# Side-chain substitutions in a minibinder against FabZ

The target was the bacterial 3-hydroxyacyl-[acyl-carrier-protein] dehydratase FabZ.

Target sequence: MASDQDALDPRAVLDHLPHRFPFLLVDRVQEVVIDERIVATKNVSFNEPYFEGHFPGDPVMPGVLQVEALAQAAVILASVSKDVQWEAGGGVLLMGLDKVRFRRKVVPGDVLRLEVEVARVRGPTWRVRGQASVEGEKAAEATILAAFTEPAG

Starting binder sequence: SYELDLKLKSMKIVFKPPFSFLLLFFLRALEEFIKESEDPEKIKQAKAEKEAVEKWIKYYENQ

Here is the predicted structure of the unmutated complex.
Amino acid sequence: MASDQDALDPRAVLDHLPHRFPFLLVDRVQEVVIDERIVATKNVSFNEPYFEGHFPGDPVMPGVLQVEALAQAAVILASVSKDVQWEAGGGVLLMGLDKVRFRRKVVPGDVLRLEVEVARVRGPTWRVRGQASVEGEKAAEATILAAFTEPAG
Amino acid sequence: SYELDLKLKSMKIVFKPPFSFLLLFFLRALEEFIKESEDPEKIKQAKAEKEAVEKWIKYYENQ
């Protein structure tokens, strides 16, 4: 049976991630398993600012923003898991980004599925694997190494 | 094909809210890829990705 934390109210995303328009790239969290994994989505529409000039008559979501969305999903997972105190000065230190691949175009009308799983934890340092897909077909992937910092005392 | 495999050197970026996590990291990685690649189609794709990153950094700085 699914727990009460398996899906979040879409507006609850705002509680776990400091990003706002137009940098917020997570629309809904479908599933969170504390310290293990998150499944989230982003609806891709014509009316996104990153389509301006990218490309005339052929809108394509930049691959780098797909990986940014994976990073945002990872932070939501960490926020839920570790109760990150953003307003009290908590933060994230990006230590590495590896195995970044872009595999198919993502276009208006797609629903981008963001899957992030914890591969390794060593103290405050998390290694996560992320995959973005559309209808089961991989669009982007990355391995992210990050450390979560506590508020300064 | 639409396939780009970025090789990223280890970088340390201190992120403070409410900014993007990865844009500066990507800017550097894409610049290195463009400089070193010999594949014209991948260079074109990487330049398009770099333009997207630069646009978002500028937009972010104007917030």

All structures and binding outcomes described here came from computation, not from experiment.

## 1. Positions 15, 18, 19 and 21

The first candidate changed the binder's phenylalanine 15 to leucine, proline 18 to lysine, phenylalanine 19 to tyrosine and phenylalanine 21 to valine. Predicted binding was essentially unchanged, so the starting design remained the reference, the best design so far. The binder's Phe15 had rested against target His19, and its Phe21 against target Leu17, His19, Ala71, Gln72 and Val75. Neither replacement held a steady contact, although the new Tyr19 reached target Phe23. These contacts do not explain why the losses cost so little.

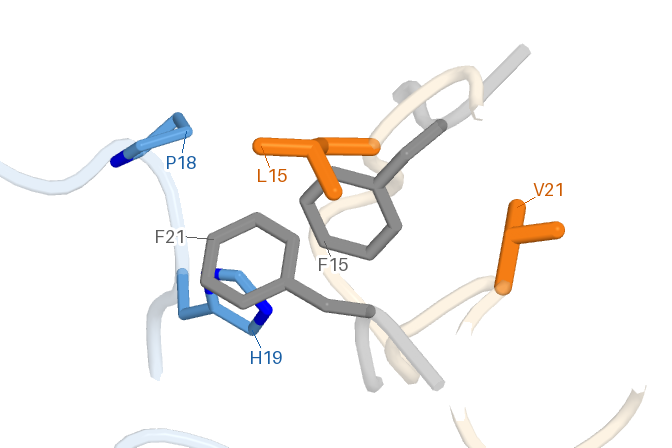
Phenylalanine 21 to valine and phenylalanine 15 to leucine near target Pro18 and His19, with the old binder overlaid on the new pose (old side chains gray, new ones orange, target residues blue). In every panel, a dashed line is a polar contact in that particular model; the text counts only contacts that most of the models share.

## 2. Positions 6 and 49

Swapping leucine 6 to valine and glutamate 49 to asparagine was predicted to weaken binding. The binder's Leu6 had paired through its backbone with target Val100, while its Glu49 had hydrogen-bonded to the backbone of target Gly63 and Val64. The candidate could not be placed reliably. Asparagine, shorter and uncharged, may have served those backbone groups poorly, though Val6 could also have contributed.

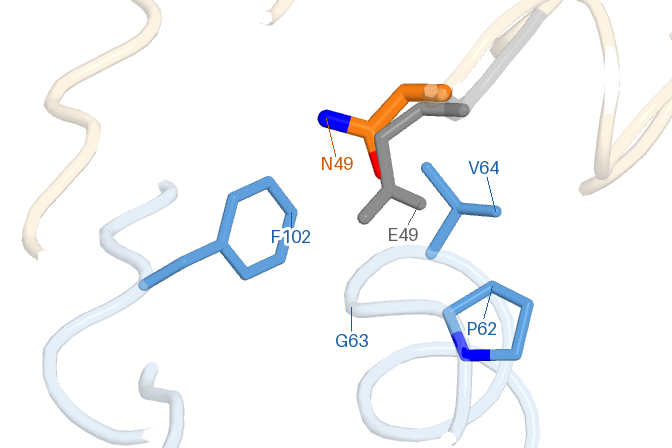
Glutamate 49 to asparagine, with target Pro62, Gly63, Val64 and Phe102.

## 3. Position 26

With phenylalanine 26 to leucine alone, the candidate was predicted to bind better and became the reference. In the binder's first helix, Phe26 had touched target Val64, Val67 and Leu97. Leucine kept Val64 and Leu97, and the binder's Gln63 gained target Phe23. A smaller aliphatic side chain probably fitted this nonpolar patch more comfortably than a rigid ring.

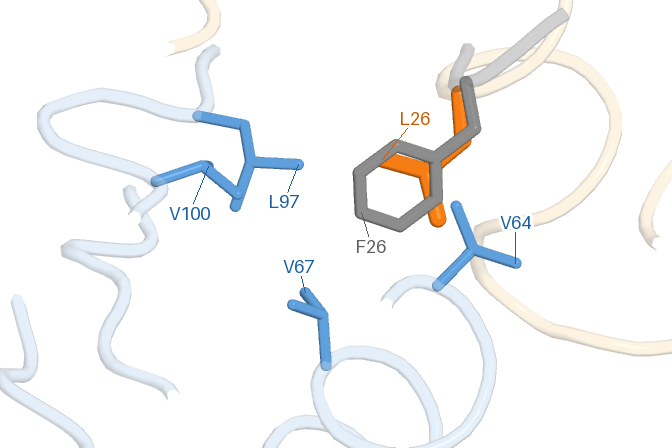
Phenylalanine 26 to leucine, with target Val64, Val67, Leu97 and Val100.

## 4. Positions 2 and 59

Predicted binding was stronger after tyrosine 2 to tryptophan and tyrosine 59 to arginine, and both swaps were carried forward. The binder's Trp2 still lay against target Phe102 but lacked the tyrosine's backbone bond to target Arg103. In the second helix, Arg59 exchanged packing on target Pro22 and Phe23 for a salt bridge with target Glu52. The charge pairing may have helped, but neither swap was tested alone.

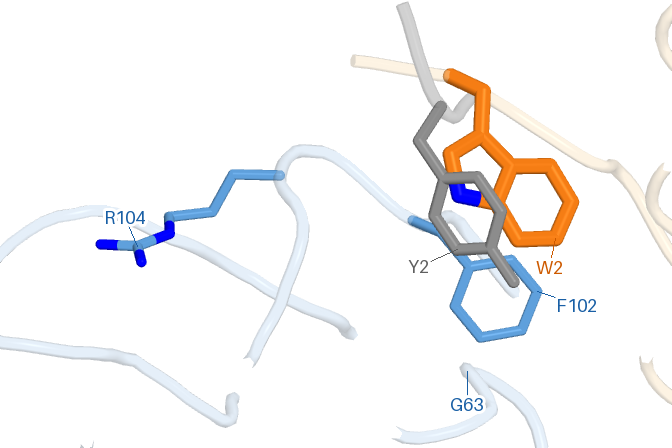
Tyrosine 2 to tryptophan, with target Gly63, Phe102 and Arg104.

## 5. Positions 26 and 48

Leucine 26 to tyrosine, together with alanine 48 to leucine, was predicted to weaken binding greatly. The binder's Tyr26 kept target Val64 but lost Glu68, and its Leu48 touched target Phe55 as alanine had. The binder's strand also lost contacts with target Val100, Arg101 and Phe102. A bulky ring at position 26 may have pushed the binder out of place, consistent with the earlier preference for leucine, although Leu48 could not be excluded.

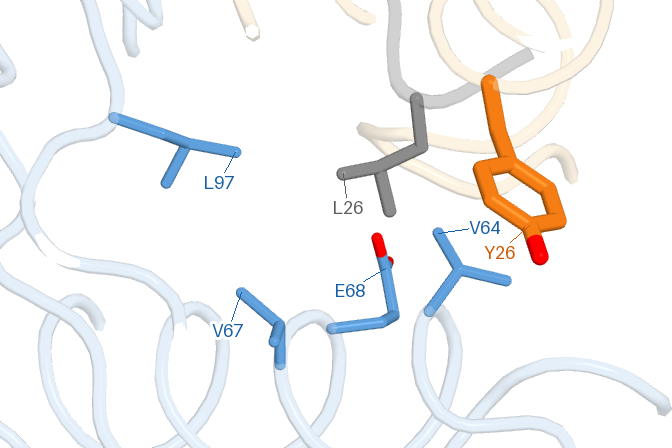
Leucine 26 to tyrosine, with target Val64, Val67, Glu68 and Leu97.

## 6. Positions 12 and 23

The candidate bearing lysine 12 to leucine and leucine 23 to asparagine was predicted to bind worse. Binder position 12 met target Leu93 with either side chain. The binder's Leu23, however, had packed against target Phe23 and Glu68, which asparagine only grazed. Loss of nonpolar cover beside the target's aromatic ring was the likelier cause.

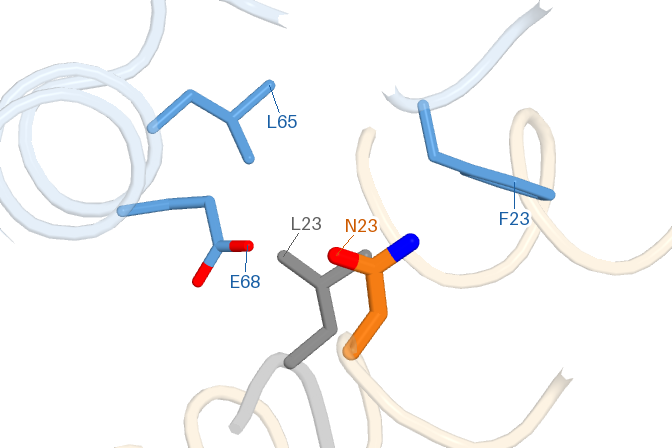
Leucine 23 to asparagine, with target Phe23, Leu65 and Glu68.

## 7. Positions 5, 6, 8 and 49

This candidate combined aspartate 5 to valine, leucine 6 to valine, leucine 8 to glutamate and glutamate 49 to phenylalanine. Its predicted binding was much weaker. No trustworthy pose emerged. In the reference, the binder's Asp5 had formed a salt bridge with target Arg101, and its Leu6 and Leu8 had covered target Val100 and Leu97. A phenyl ring also could not replace the hydrogen bonds that the binder's Glu49 accepted from the target backbone. Any of these changes could have mattered.

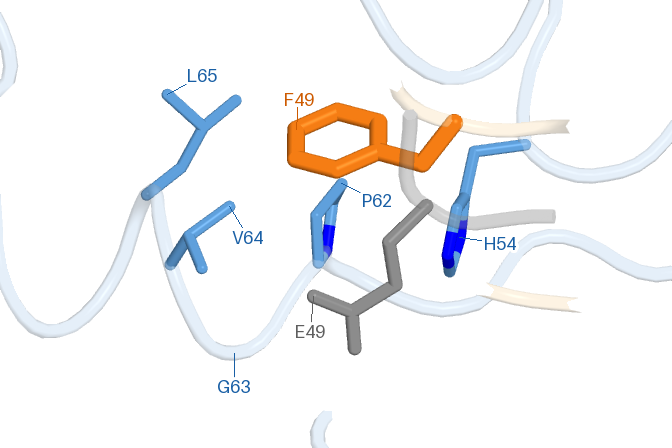
Glutamate 49 to phenylalanine, with target His54, Pro62, Gly63, Val64 and Leu65.

## 8. Positions 12, 18, 49 and 56

Lysine 12 to valine, proline 18 to methionine, glutamate 49 to leucine and tryptophan 56 to phenylalanine gave a candidate predicted to bind far worse. Its placement was again uncertain. The binder's Trp56 had spread across target Pro22, Phe23, Leu25, Pro49, Tyr50 and Leu65, and a smaller ring would cover less. More suggestively, every candidate lacking the binder's Glu49 had lacked a convincing pose, although each carried other swaps.

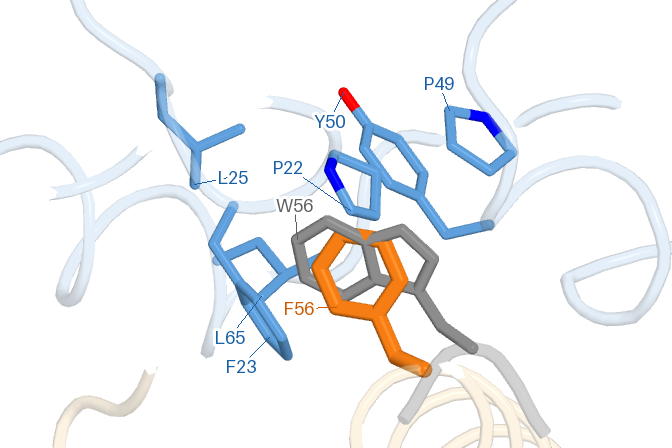
Tryptophan 56 to phenylalanine, with target Pro22, Phe23, Leu25, Pro49, Tyr50 and Leu65.

## 9. Position 21

Phenylalanine 21 to glutamine left predicted binding about the same and was not kept. By now the binder's Phe21 made no steady target contact, and neither did glutamine. Small gains and losses along the binder's strand apparently balanced. As with valine earlier, this position seemed not to need its ring.

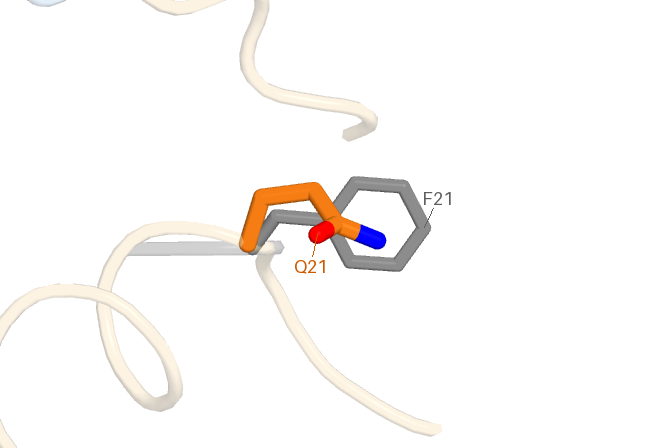
Phenylalanine 21 to glutamine, with no target residue near enough to be drawn.

## 10. Positions 3, 52, 59 and 60

Swapping glutamate 3 to arginine, alanine 52 to tryptophan, arginine 59 to lysine and tyrosine 60 to leucine was predicted to weaken binding sharply. The binder's Arg3 lost the salt bridge to target Arg103 and lay against target Arg101, a like charge. Its Lys59 preserved the bridge to target Glu52, but its Leu60 kept only target Phe23 from the tyrosine's broad footprint. The binder's Trp52 added contacts with target Tyr50, Pro62 and Leu65, yet its Glu49 lost the bond to target Val64. Crowding, repulsion and lost packing were all plausible causes.

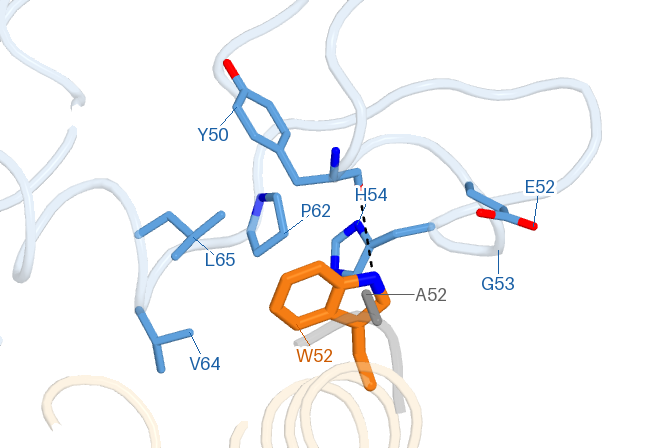
Alanine 52 to tryptophan, with target Tyr50, Glu52, Gly53, His54, Pro62, Val64 and Leu65.

## 11. Positions 45 and 48

Glutamine 45 to histidine and alanine 48 to phenylalanine were together predicted to strengthen binding, giving a new reference. The binder's His45 reached target Phe102, where glutamine had made no lasting contact. Its Phe48 extended from target Phe55 onto His54, Val60 and Pro62, a ring-rich surface suited to aromatic packing. The pose shifted, and the binder's Asp5 switched its salt bridge from target Arg101 to Arg103.

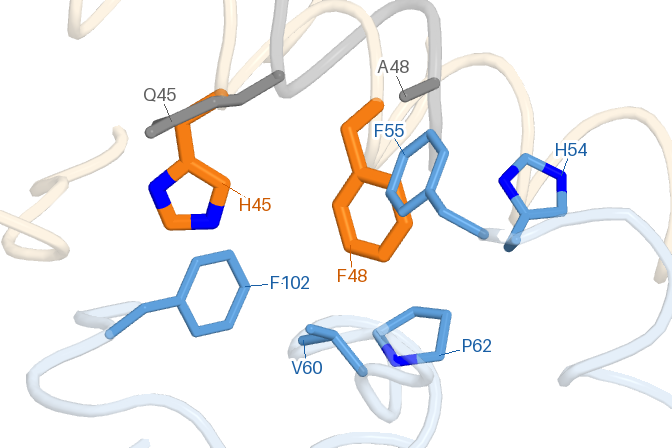
Alanine 48 to phenylalanine and glutamine 45 to histidine, with target His54, Phe55, Val60, Pro62 and Phe102.

## 12. Positions 19 and 48

After phenylalanine 19 to methionine and phenylalanine 48 to methionine, predicted binding was weaker. The binder's Met19 merely brushed target His19, replacing a residue with no steady contact. Its Met48 retained only target Phe55, as alanine and leucine had. This suggested that spanning the patch required a broad ring, rather than just a hydrophobic side chain.

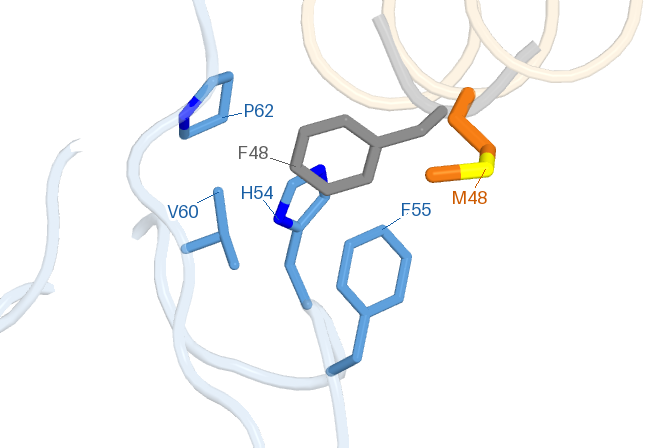
Phenylalanine 48 to methionine, with target His54, Phe55, Val60 and Pro62.

## 13. Positions 8 and 52

With leucine 8 to glutamate and alanine 52 to proline, the candidate was predicted to bind much worse. The binder's Glu8 abandoned target Leu97 and Val100, and its Pro52 touched target His54 instead of Pro62. The pose moved, and the binder's N-terminal residues lost target Val60 and Arg103. Proline, which lacks a backbone NH, may have distorted the second helix, although the swaps were not separated.

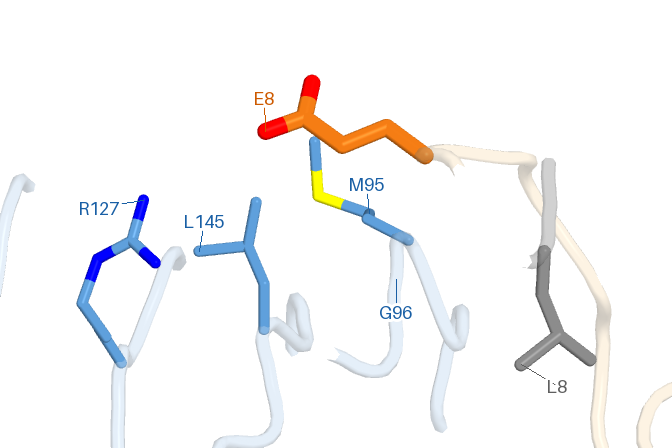
Leucine 8 to glutamate near target Met95, Gly96, Arg127 and Leu145, with the old binder overlaid on the new pose.

## 14. Positions 15, 25, 53 and 56

The next candidate carried phenylalanine 15 to alanine, phenylalanine 25 to tryptophan, valine 53 to alanine and tryptophan 56 to arginine. It was predicted to bind better and replaced the reference. Binder positions 15, 25 and 53 changed little in their contacts. The binder's Arg56 gave up some packing but stayed against target Phe23 and Leu65, hydrogen-bonded to the backbone of target Pro22 and Phe23, and formed a salt bridge with target Glu68. The binder's Tyr60 also bonded to that glutamate. This polar network was a plausible source of the gain.

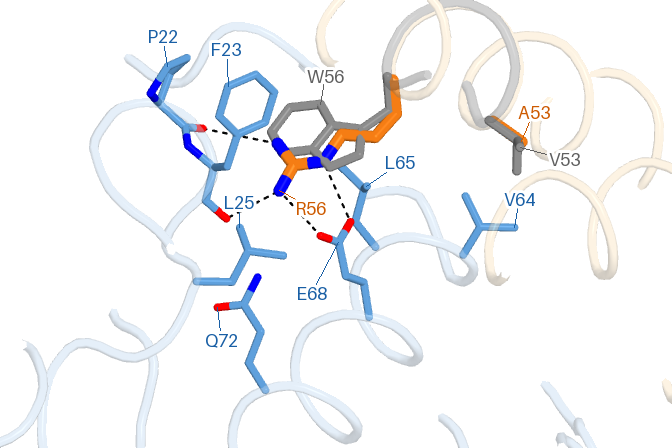
Tryptophan 56 to arginine and valine 53 to alanine, with target Pro22, Phe23, Leu25, Val64, Leu65, Glu68 and Gln72.

## 15. Positions 8 and 18

Leucine 8 to glutamate, now paired with proline 18 to leucine, made little difference to predicted binding, and the reference stood. The binder's Glu8 left target Leu97 and Val100 for Lys99 and the like-charged Asp98. Its Leu18 gained a backbone bond with target Val92 and packed against Val92 and Leu94, perhaps compensating. Glutamate could thus be tolerated here, which pointed more toward proline in candidate 13.

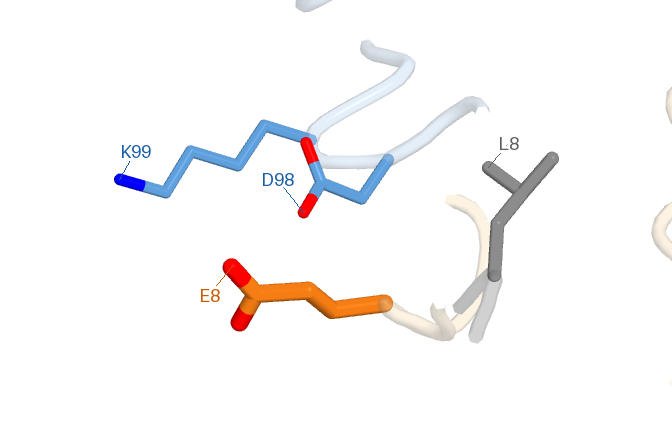
Leucine 8 to glutamate near target Asp98 and Lys99, with the old binder overlaid on the new pose.

## 16. Positions 3 and 56

Predicted binding was weaker with glutamate 3 to asparagine and arginine 56 to leucine. The binder's Asn3 stayed on target Arg103 and added a hydrogen bond. Its Leu56 still touched target Phe23 and Leu65 but lost arginine's polar interactions, and its Tyr60 separated from target Glu68. Nonpolar packing alone therefore seemed a poor substitute for the arginine network.

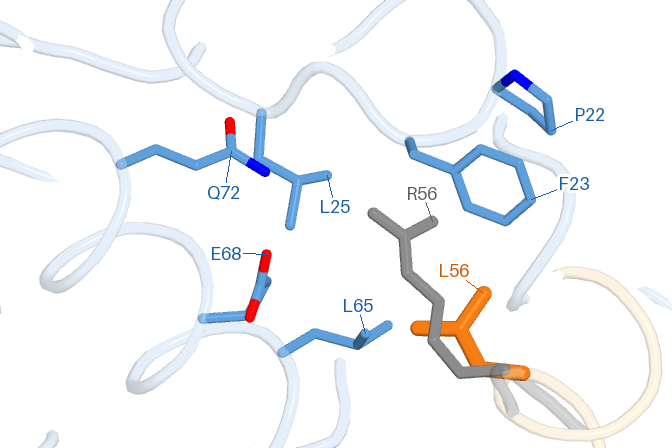
Arginine 56 to leucine, with target Pro22, Phe23, Leu25, Leu65, Glu68 and Gln72.

## 17. Positions 3 and 8

Changing glutamate 3 to tyrosine and leucine 8 to valine was predicted to strengthen binding, and both swaps entered the reference. The binder's Tyr3 lay against target Arg101 as well as Arg103, possibly because aromatic faces stack well with guanidinium groups. Its Val8 preserved the contacts with target Leu97 and Val100, while its Asp5 returned to target Arg101. The share due to each swap was unresolved.

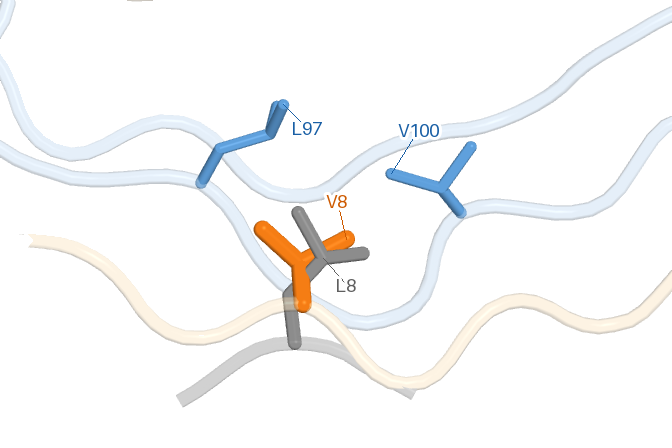
Leucine 8 to valine, with target Leu97 and Val100.

## 18. Positions 17 and 25

A candidate with proline 17 to asparagine and tryptophan 25 to histidine was predicted to bind about as well as the reference, which was retained. The binder's Asn17 lost target Met95. Its Trp25 had covered target Leu94 through Leu97, whereas histidine scarcely reached Leu97. The binder's Pro18 gained target Val92, but this did not clearly account for the tolerance.

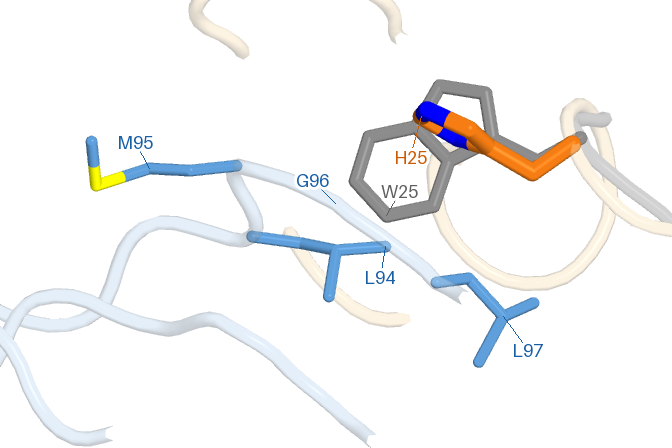
Tryptophan 25 to histidine, with target Leu94, Met95, Gly96 and Leu97.

## 19. Positions 4 and 63

Leucine 4 to alanine and glutamine 63 to valine made predicted binding far weaker. The binder's Val63 kept its contact with target Phe23. Its Ala4, however, lost both the packing and the backbone bond that leucine had made with target Phe102, and its Trp2 left target Val60, Arg104 and Lys105. Leucine's side chain had probably held the binder's strand in register.

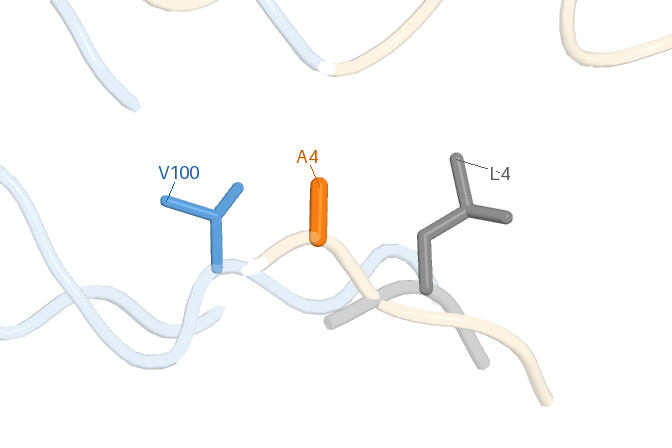
Leucine 4 to alanine near target Val100, with the old binder overlaid on the new pose.

## The resulting design

Candidate 17 was the best overall, accumulating the swaps of candidates 3, 4, 11, 14 and 17. It was predicted to bind far better than the starting design, with a confidently modelled interface.

Final binder sequence: SWYLDLKVKSMKIVAKPPFSFLLLWLLRALEEFIKESEDPEKIKHAKFEKEAAEKRIKRYENQ

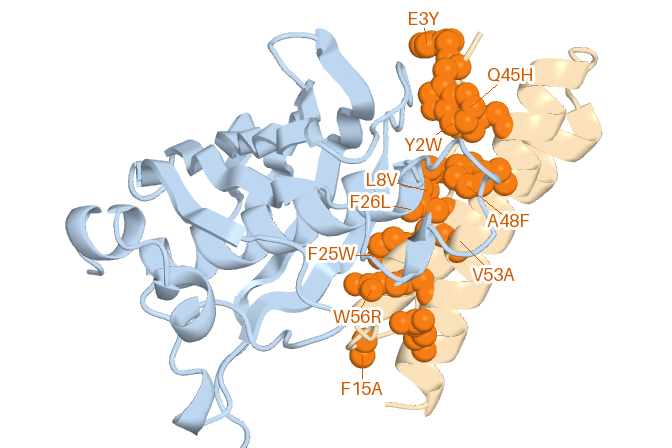
The final complex, with the target pale blue, the binder pale orange and side chains differing from the start as orange spheres.

## What the predictions favored against FabZ

The predictions favored a binder strand paired with target Val100 and Phe102, with leucines at binder positions 4 and 6. Around it, aromatic residues at 2 and 3 and aspartate at 5 met the target's basic stretch from Arg101 to Lys105. In the first helix, leucine at 26 suited target Val64 and Leu97, and a nonpolar residue appeared preferable at 23.

In the second helix, the favored binder residues were Phe48 against target His54, Phe55, Val60 and Pro62; Glu49 accepting backbone hydrogen bonds from target Gly63 and Val64; a small Ala52; and Arg56 with Tyr60 engaging target Phe23 and Glu68. Binder positions 15, 21 and 25 were more permissive.

Most of these preferences were inferred from combined swaps. With that caution, the predictions argued against shortening the binder's Leu4, replacing its Glu49, placing a ring at 26, putting tryptophan or proline at 52, or exchanging Arg56 for a purely nonpolar side chain.